Target, a DUF465 domain-containing protein from Luteibacter: MFENQQRDDVEKFIHADAEIRRLYFRHKELDSKLEDAGRGCLALGDEALTQMKREKLQAKEQLQRMWETWQKSRH

Starting nanobody: QLQLVESGGGLVQAGGSMRLSCAASGTFYLDDMGWHRQAPGKQRELVAKIFNGRTIYDDSVKGRFTISRDNTKNTVYLQMNSLKVEDTAVYYCAAKAFFGDEYSYWGQGTQVTVSS

Backbone model:
Amino acid sequence: MFENQQRDDVEKFIHADAEIRRLYFRHKELDSKLEDAGRGCLALGDEALTQMKREKLQAKEQLQRMWETWQKSRH
Amino acid sequence: QLQLVESGGGLVQAGGSMRLSCAASGTFYLDDMGWHRQAPGKQRELVAKIFNGRTIYDDSVKGRFTISRDNTKNTVYLQMNSLKVEDTAVYYCAAKAFFGDEYSYWGQGTQVTVSS
Repeated sequence: MFENQQRDDVEKFIHADAEIRRLYFRHKELDSKLEDAGRGCLALGDEALTQMKREKLQAKEQLQRMWETWQKSRH
Repeated sequence: QLQLVESGGGLVQAGGSMRLSCAASGTFYLDDMGWHRQAPGKQRELVAKIFNGRTIYDDSVKGRFTISRDNTKNTVYLQMNSLKVEDTAVYYCAAKAFFGDEYSYWGQGTQVTVSS
């Protein structure tokens, strides 16, 4: 769904709504923390890891739904 | 299809500077773009990444390395100052697709060797 998307389209989507930007940046923050934890650079407990993975997935799923709606509204 | 091409590596004296460049083909949106490095016998590690104006650096390079990105050219740069022998590695450019969970695009790597 998101692979091979044109830069102009994605940039318009990100700037379309403050909630889109909030979810986008939160997803990136969680991704970076999970990457650091996987490399041993950040110590996290099992419950914290699980919650971060869940929150990251939820943010991505919501952004996917918003992307699909936004794409359709542009037609 | 997307290709990442690194340039700028080579041999440099400790305390010196070097600038790496990575160009992505096409006009596709790339989320995280950045640099990883792999020293002989070690795991590949994140050096620096940039997405939408935000930057993240590994602690070992903070204050010495600066990542920047030219979104109009899909090009990312790594300015490396105050280089140390421990910075010797193959440096890889990497990128994630829009909302990618892992780096899906990797360059061929460029050798950086820091001599004392």

The site is mostly helical. It spans the target's N-terminal loop (F2 to Q6), a hydrophobic patch including V10, F13, I14, Y24 and F25, and a polar stretch where D31, E35 and D36 lie between K28 and R39. Numbering is sequential along each chain, not by an antibody scheme. All structures and binding outcomes here are computed; none is measured. Each mutant is made from, and compared with, the best design so far.

F99L changes CDR3 of the starting design, which cannot be placed reliably on the target, so the phenylalanine's contacts are unknown. The mutant is predicted to bind far better and is carried forward. L99 nestles against target F2, Y24, H27 and L63, and its backbone hydrogen-bonds to K60. Leucine probably fits a hydrophobic space that suits a rigid ring poorly.

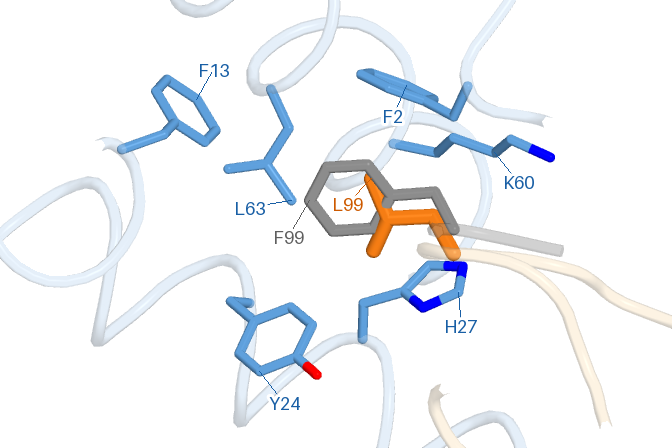
F99L among target F2, Y24, H27, K60 and L63, with the old side chain gray, the new one orange and target residues blue. Dashes in these pictures mark polar contacts in a single prediction; some don't hold up in repeat predictions, and the text doesn't count them.

F51S+F98Y alters two aromatics: F51 in CDR2 rests against target Y24, F25 and K28, and F98 in CDR3 against F2, V10, F13, I14, Y24 and W67. Predicted binding is far worse, and the pair is dropped. No reliable complex emerges. Losing one ring or burying a hydroxyl on the other could each be responsible.

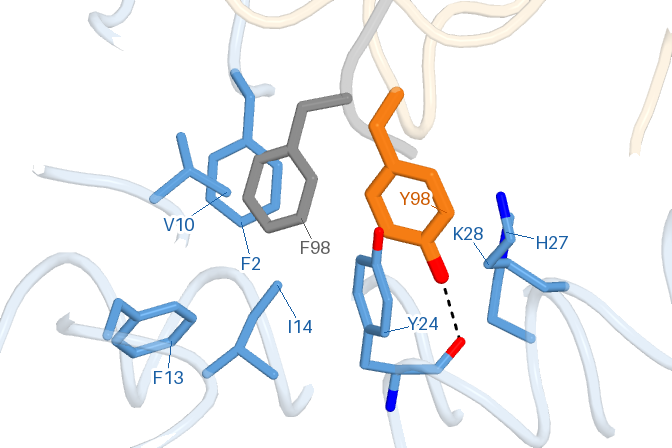
F98Y with target F2, V10, F13, I14 and Y24.

Y29D replaces a CDR1 tyrosine that lies along target R7, V10 and E11, hydrogen-bonds to Y24 and pairs backbones with Q5. This mutant is predicted to bind far worse and is discarded. Aspartate retains only R7 and V10, the nanobody shifts, and binder D31 loses target Y24 and K28. The tyrosine likely anchors the loop.

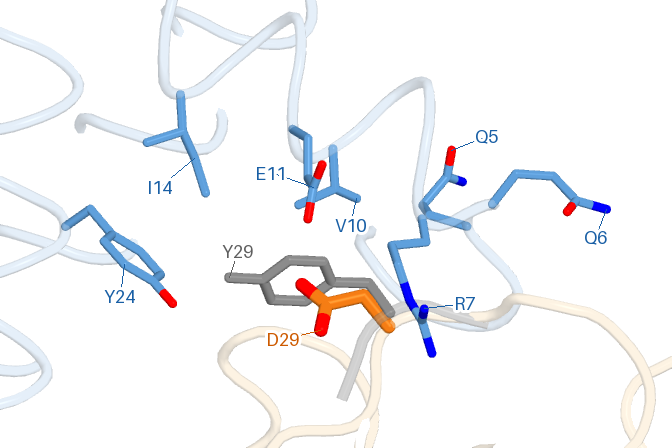
Y29D with target Q5, R7, V10, E11 and Y24.

R54L+I56T changes CDR2, where R54 hydrogen-bonds to target S32 and I56 grazes S32, D36 and R39. Predicted to bind better, it becomes the best design so far. L54 makes no lasting contact and T56 only brushes target D36 and R39, but binder D31 gains a salt bridge to target K28. That bridge may explain the gain, which cannot be assigned to either substitution alone.

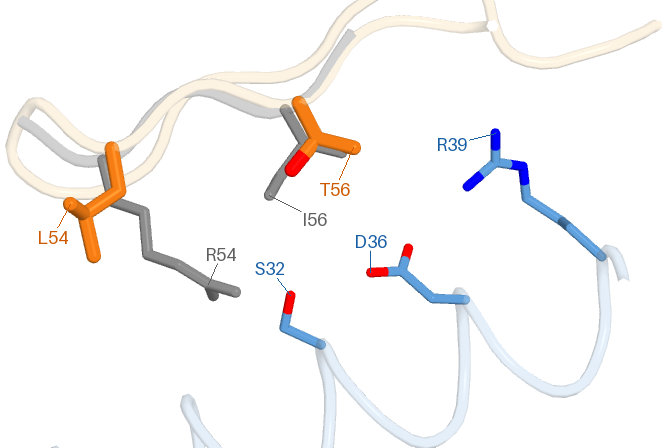
R54L+I56T with target S32, D36 and R39.

D101E lengthens a CDR3 acid that forms a salt bridge with target K56 and sits near the like charge of target D31. Predicted binding is about the same, so D101 stays. Glutamate keeps both neighbours and adds a salt bridge to target K60 and a hydrogen bond to H27. The contacts do not explain why these additions bring no benefit.

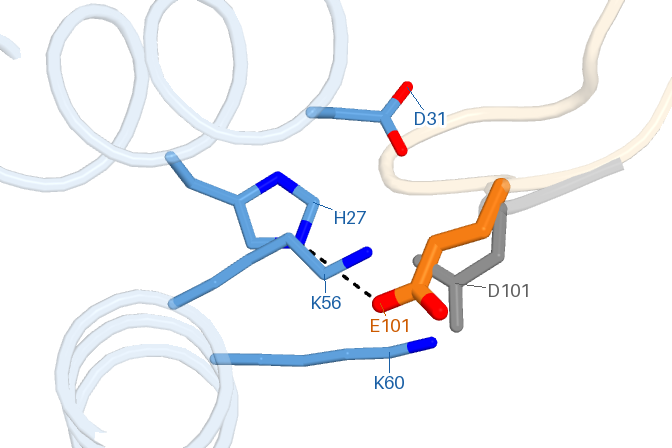
D101E with target H27, D31, K56 and K60.

K96R exchanges a CDR3 lysine that pairs with target D31 and E35, close to the positive K28. The prediction is worse binding, and lysine is retained. Arginine still pairs with target D31 but misses E35, while binder D101 loses its bridge to target K56. Side-chain geometry seems to matter here as well as charge.

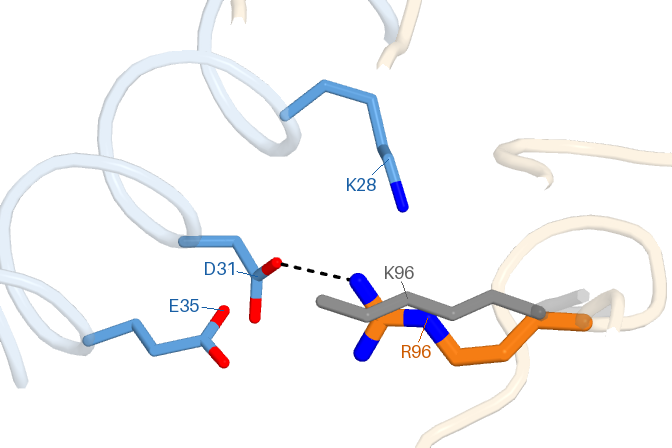
K96R with target K28, D31 and E35.

D32S removes a CDR1 charge that bridges to target K28 but lies near the target acids D31 and E35. The mutant is predicted to bind about as well and is not adopted. Serine only grazes target K28, so the lost attraction and the relieved repulsion may cancel.

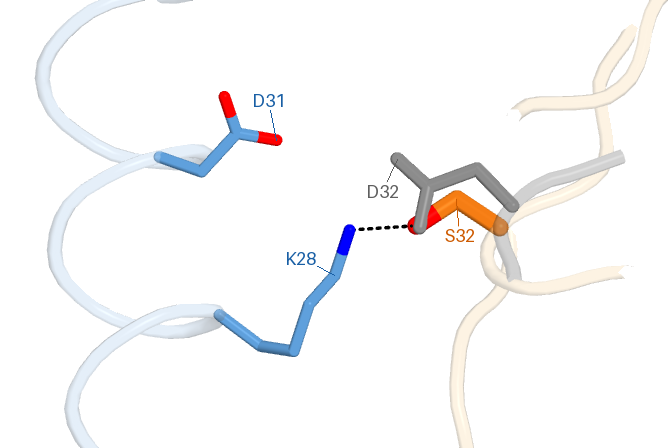
D32S with target K28 and D31.

F28I replaces a CDR1 ring resting on target N4 and Q6. Predicted binding is essentially unchanged, and F28 remains. Isoleucine contacts only N4, suggesting that this polar edge of the site has little need for an aromatic.

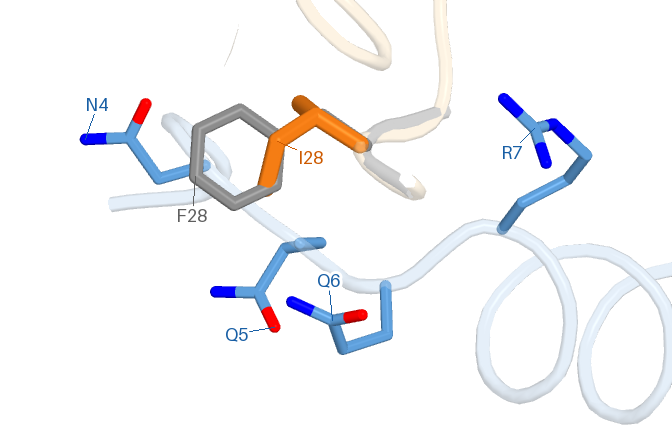
F28I beside target N4, Q5, Q6 and R7.

D32K+F51E reverses the CDR1 charge paired with target K28 and puts an acid where the CDR2 ring meets target Y24, F25 and K28. The pair is predicted to bind far worse and is set aside. The nanobody shifts, with K32 bridging to target D31 and E51 sitting near that same acid. Lost hydrophobic packing is a plausible cause, though the charge reversal may contribute.

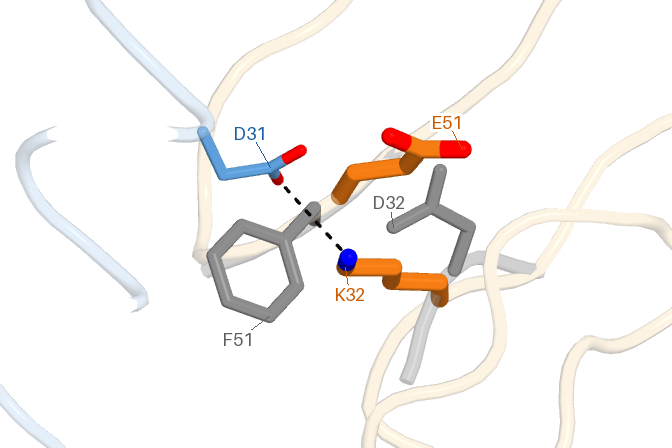
D32K+F51E near target D31, with the old binder overlaid on the new placement.

K96Q neutralizes the CDR3 lysine that bridges to target D31 and E35. It is predicted to bind worse and is not kept. Glutamine hydrogen-bonds to target K28 but forms neither salt bridge. Together with K96R, this suggests that reaching both acids is worth the nearby repulsion.

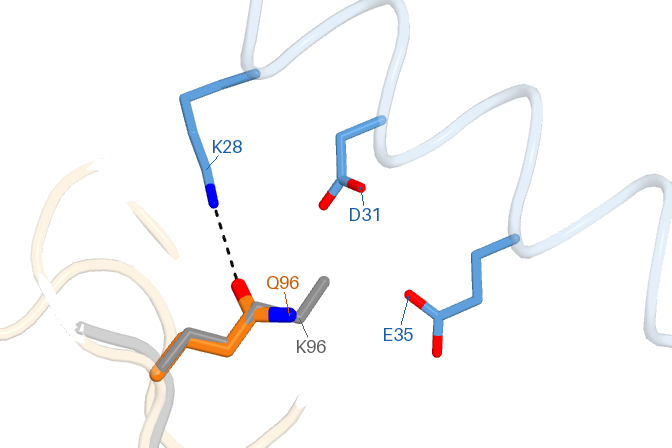
K96Q with target K28, D31 and E35.

K96R+S104G changes that lysine along with a CDR3 serine hydrogen-bonded to target E3. Predicted binding is worse, and neither substitution is retained. Arginine again misses target E35, and glycine has no stable contact. Since K96R alone is also unfavorable, the effect of S104G is unclear.

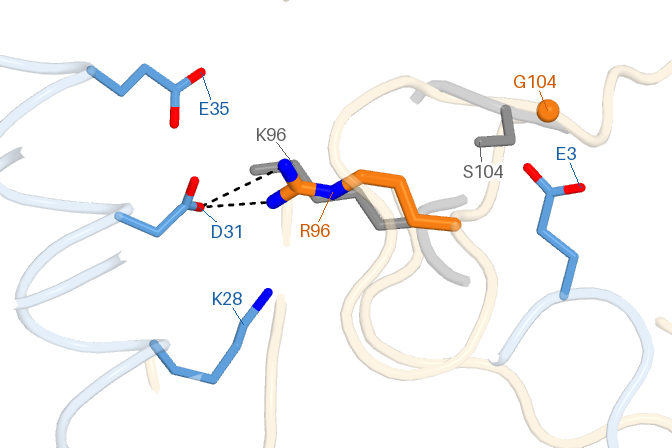
K96R+S104G with target E3, K28, D31 and E35.

F28Y+F51K alters the CDR1 ring against target N4 and Q6 and the CDR2 ring against Y24, F25 and K28. The mutant is predicted to bind far worse and is dropped. Y28 preserves its contacts, whereas K51 trades the ring's packing for a salt bridge to target D31. Position 51 is thus the likelier cause, although the two are not separated.

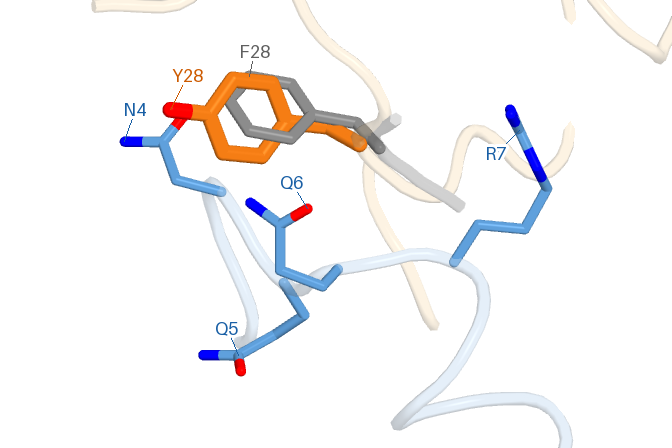
F28Y beside target N4, Q5, Q6 and R7.

Y103W enlarges a CDR3 aromatic that just reaches target E35. It is predicted to bind better, making it the best design so far. Tryptophan hydrogen-bonds to E35, presumably through its ring NH, and binder D32 no longer lies close to that acid. Both changes may help.

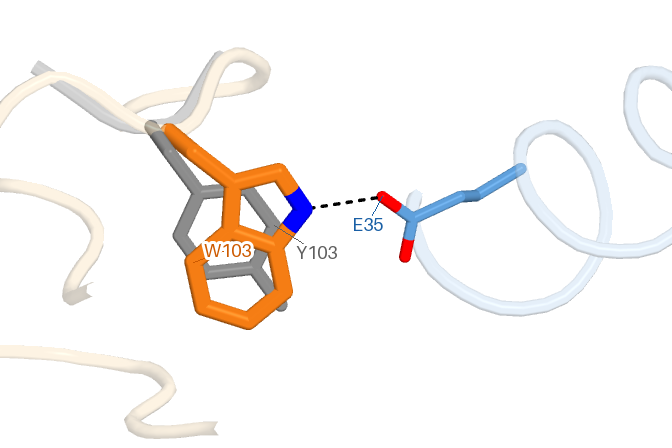
Y103W with target E35.

Y29G+Y105F changes two tyrosines. Y29 in CDR1 covers target R7, V10, E11 and I14 and hydrogen-bonds to Y24, while Y105 in CDR3 hydrogen-bonds to target N4. Far worse binding is predicted, so both stay. G29 keeps only the backbone bond to target Q5, and F105 skims E3. Given Y29D, losing the ring at 29 probably accounts for much of this, though Y105F is not tested alone.

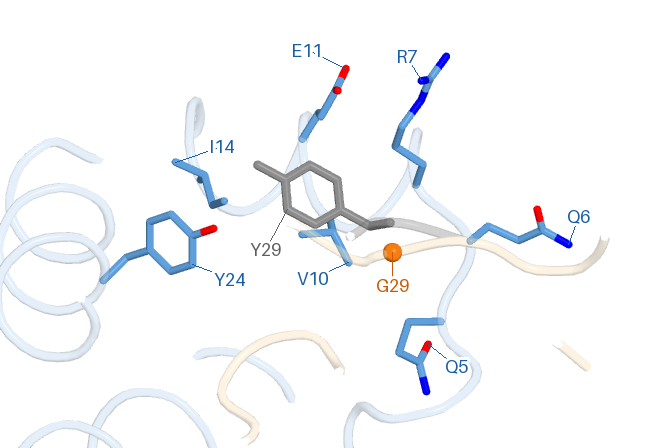
Y29G with target Q5, R7, V10, E11, I14 and Y24.

D31L replaces the binder's CDR1 aspartate that sits against target Y24 and K28, with a hydrogen bond to the first and a salt bridge to the second. This mutant is predicted to bind far worse and is discarded. Leucine only brushes target R7 and Y24, the nanobody moves, and binder T27 loses its bonds to target Q6 and R7. The aspartate's polar bonds appear to hold CDR1 in register.

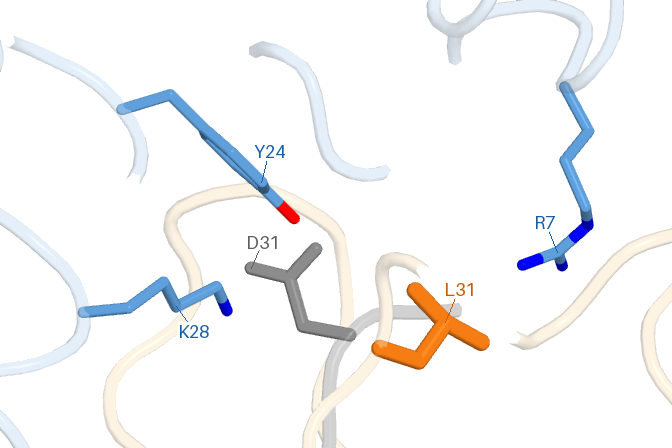
Binder D31L with target R7, Y24 and K28.

K49F swaps a CDR2 lysine that hydrogen-bonds to target S32 and pairs with E35 and D36. Predicted binding is worse, and K49 stays. The ring leans on S32 and binder L46 gains contact with target E35, but nonpolar packing apparently cannot replace salt bridges on this acidic surface.

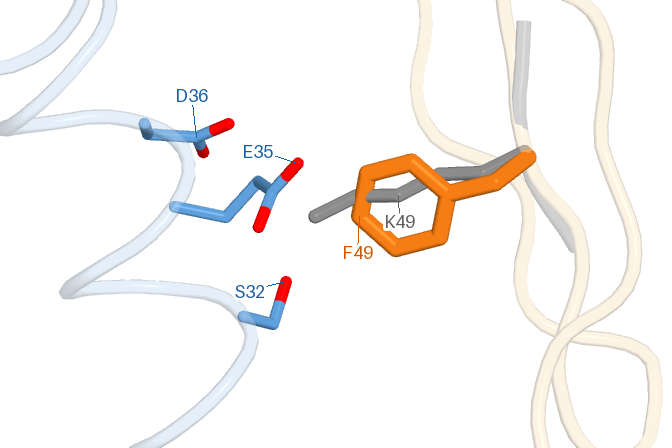
K49F with target S32, E35 and D36.

F51I puts a branched aliphatic in place of the CDR2 ring that meets target Y24, F25 and K28. The mutant is predicted to bind worse and is not carried forward. Isoleucine reaches only K28. Hydrophobicity alone seems insufficient without contact with the two target aromatics.

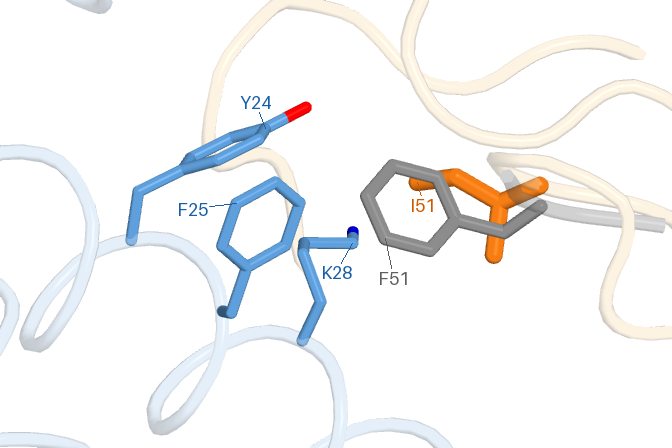
F51I with target Y24, F25 and K28.

The best design overall is F99L+R54L+I56T+Y103W. It has a confidently modelled interface and is predicted to bind far better than the start.

Its sequence: QLQLVESGGGLVQAGGSMRLSCAASGTFYLDDMGWHRQAPGKQRELVAKIFNGLTTYDDSVKGRFTISRDNTKNTVYLQMNSLKVEDTAVYYCAAKAFLGDEWSYWGQGTQVTVSS

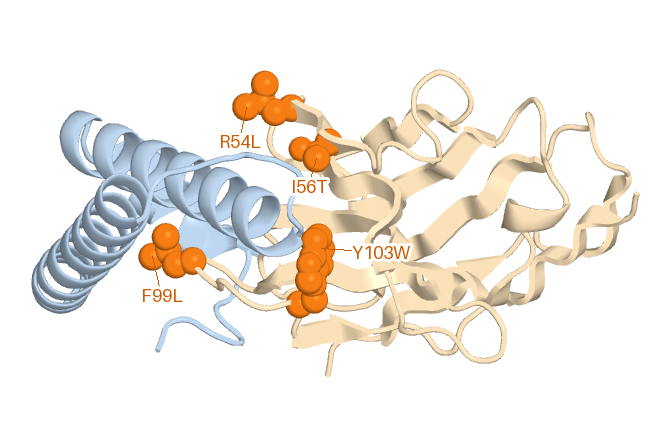
The final complex, with the target pale blue, the binder pale orange and side chains that differ from the start as orange spheres.

Against this target, the predictions favor a binder that covers the hydrophobic patch with tyrosine at 29, phenylalanine at 51 and probably 98, and leucine rather than phenylalanine at 99. Around that core they favor matched polar groups: aspartate at binder 31 for target Y24 and K28, lysines at 49 and 96 for the acidic stretch, and tryptophan at 103 for target E35. Binder L54 and T56 are favored as a pair despite little direct contact, and positions 28, 32 and 101 tolerate the single substitutions tried. The changes to avoid are shrinking or charging the rings at 29 and 51, making 31 or 49 hydrophobic, and giving 96 a side chain that cannot pair with both target D31 and E35.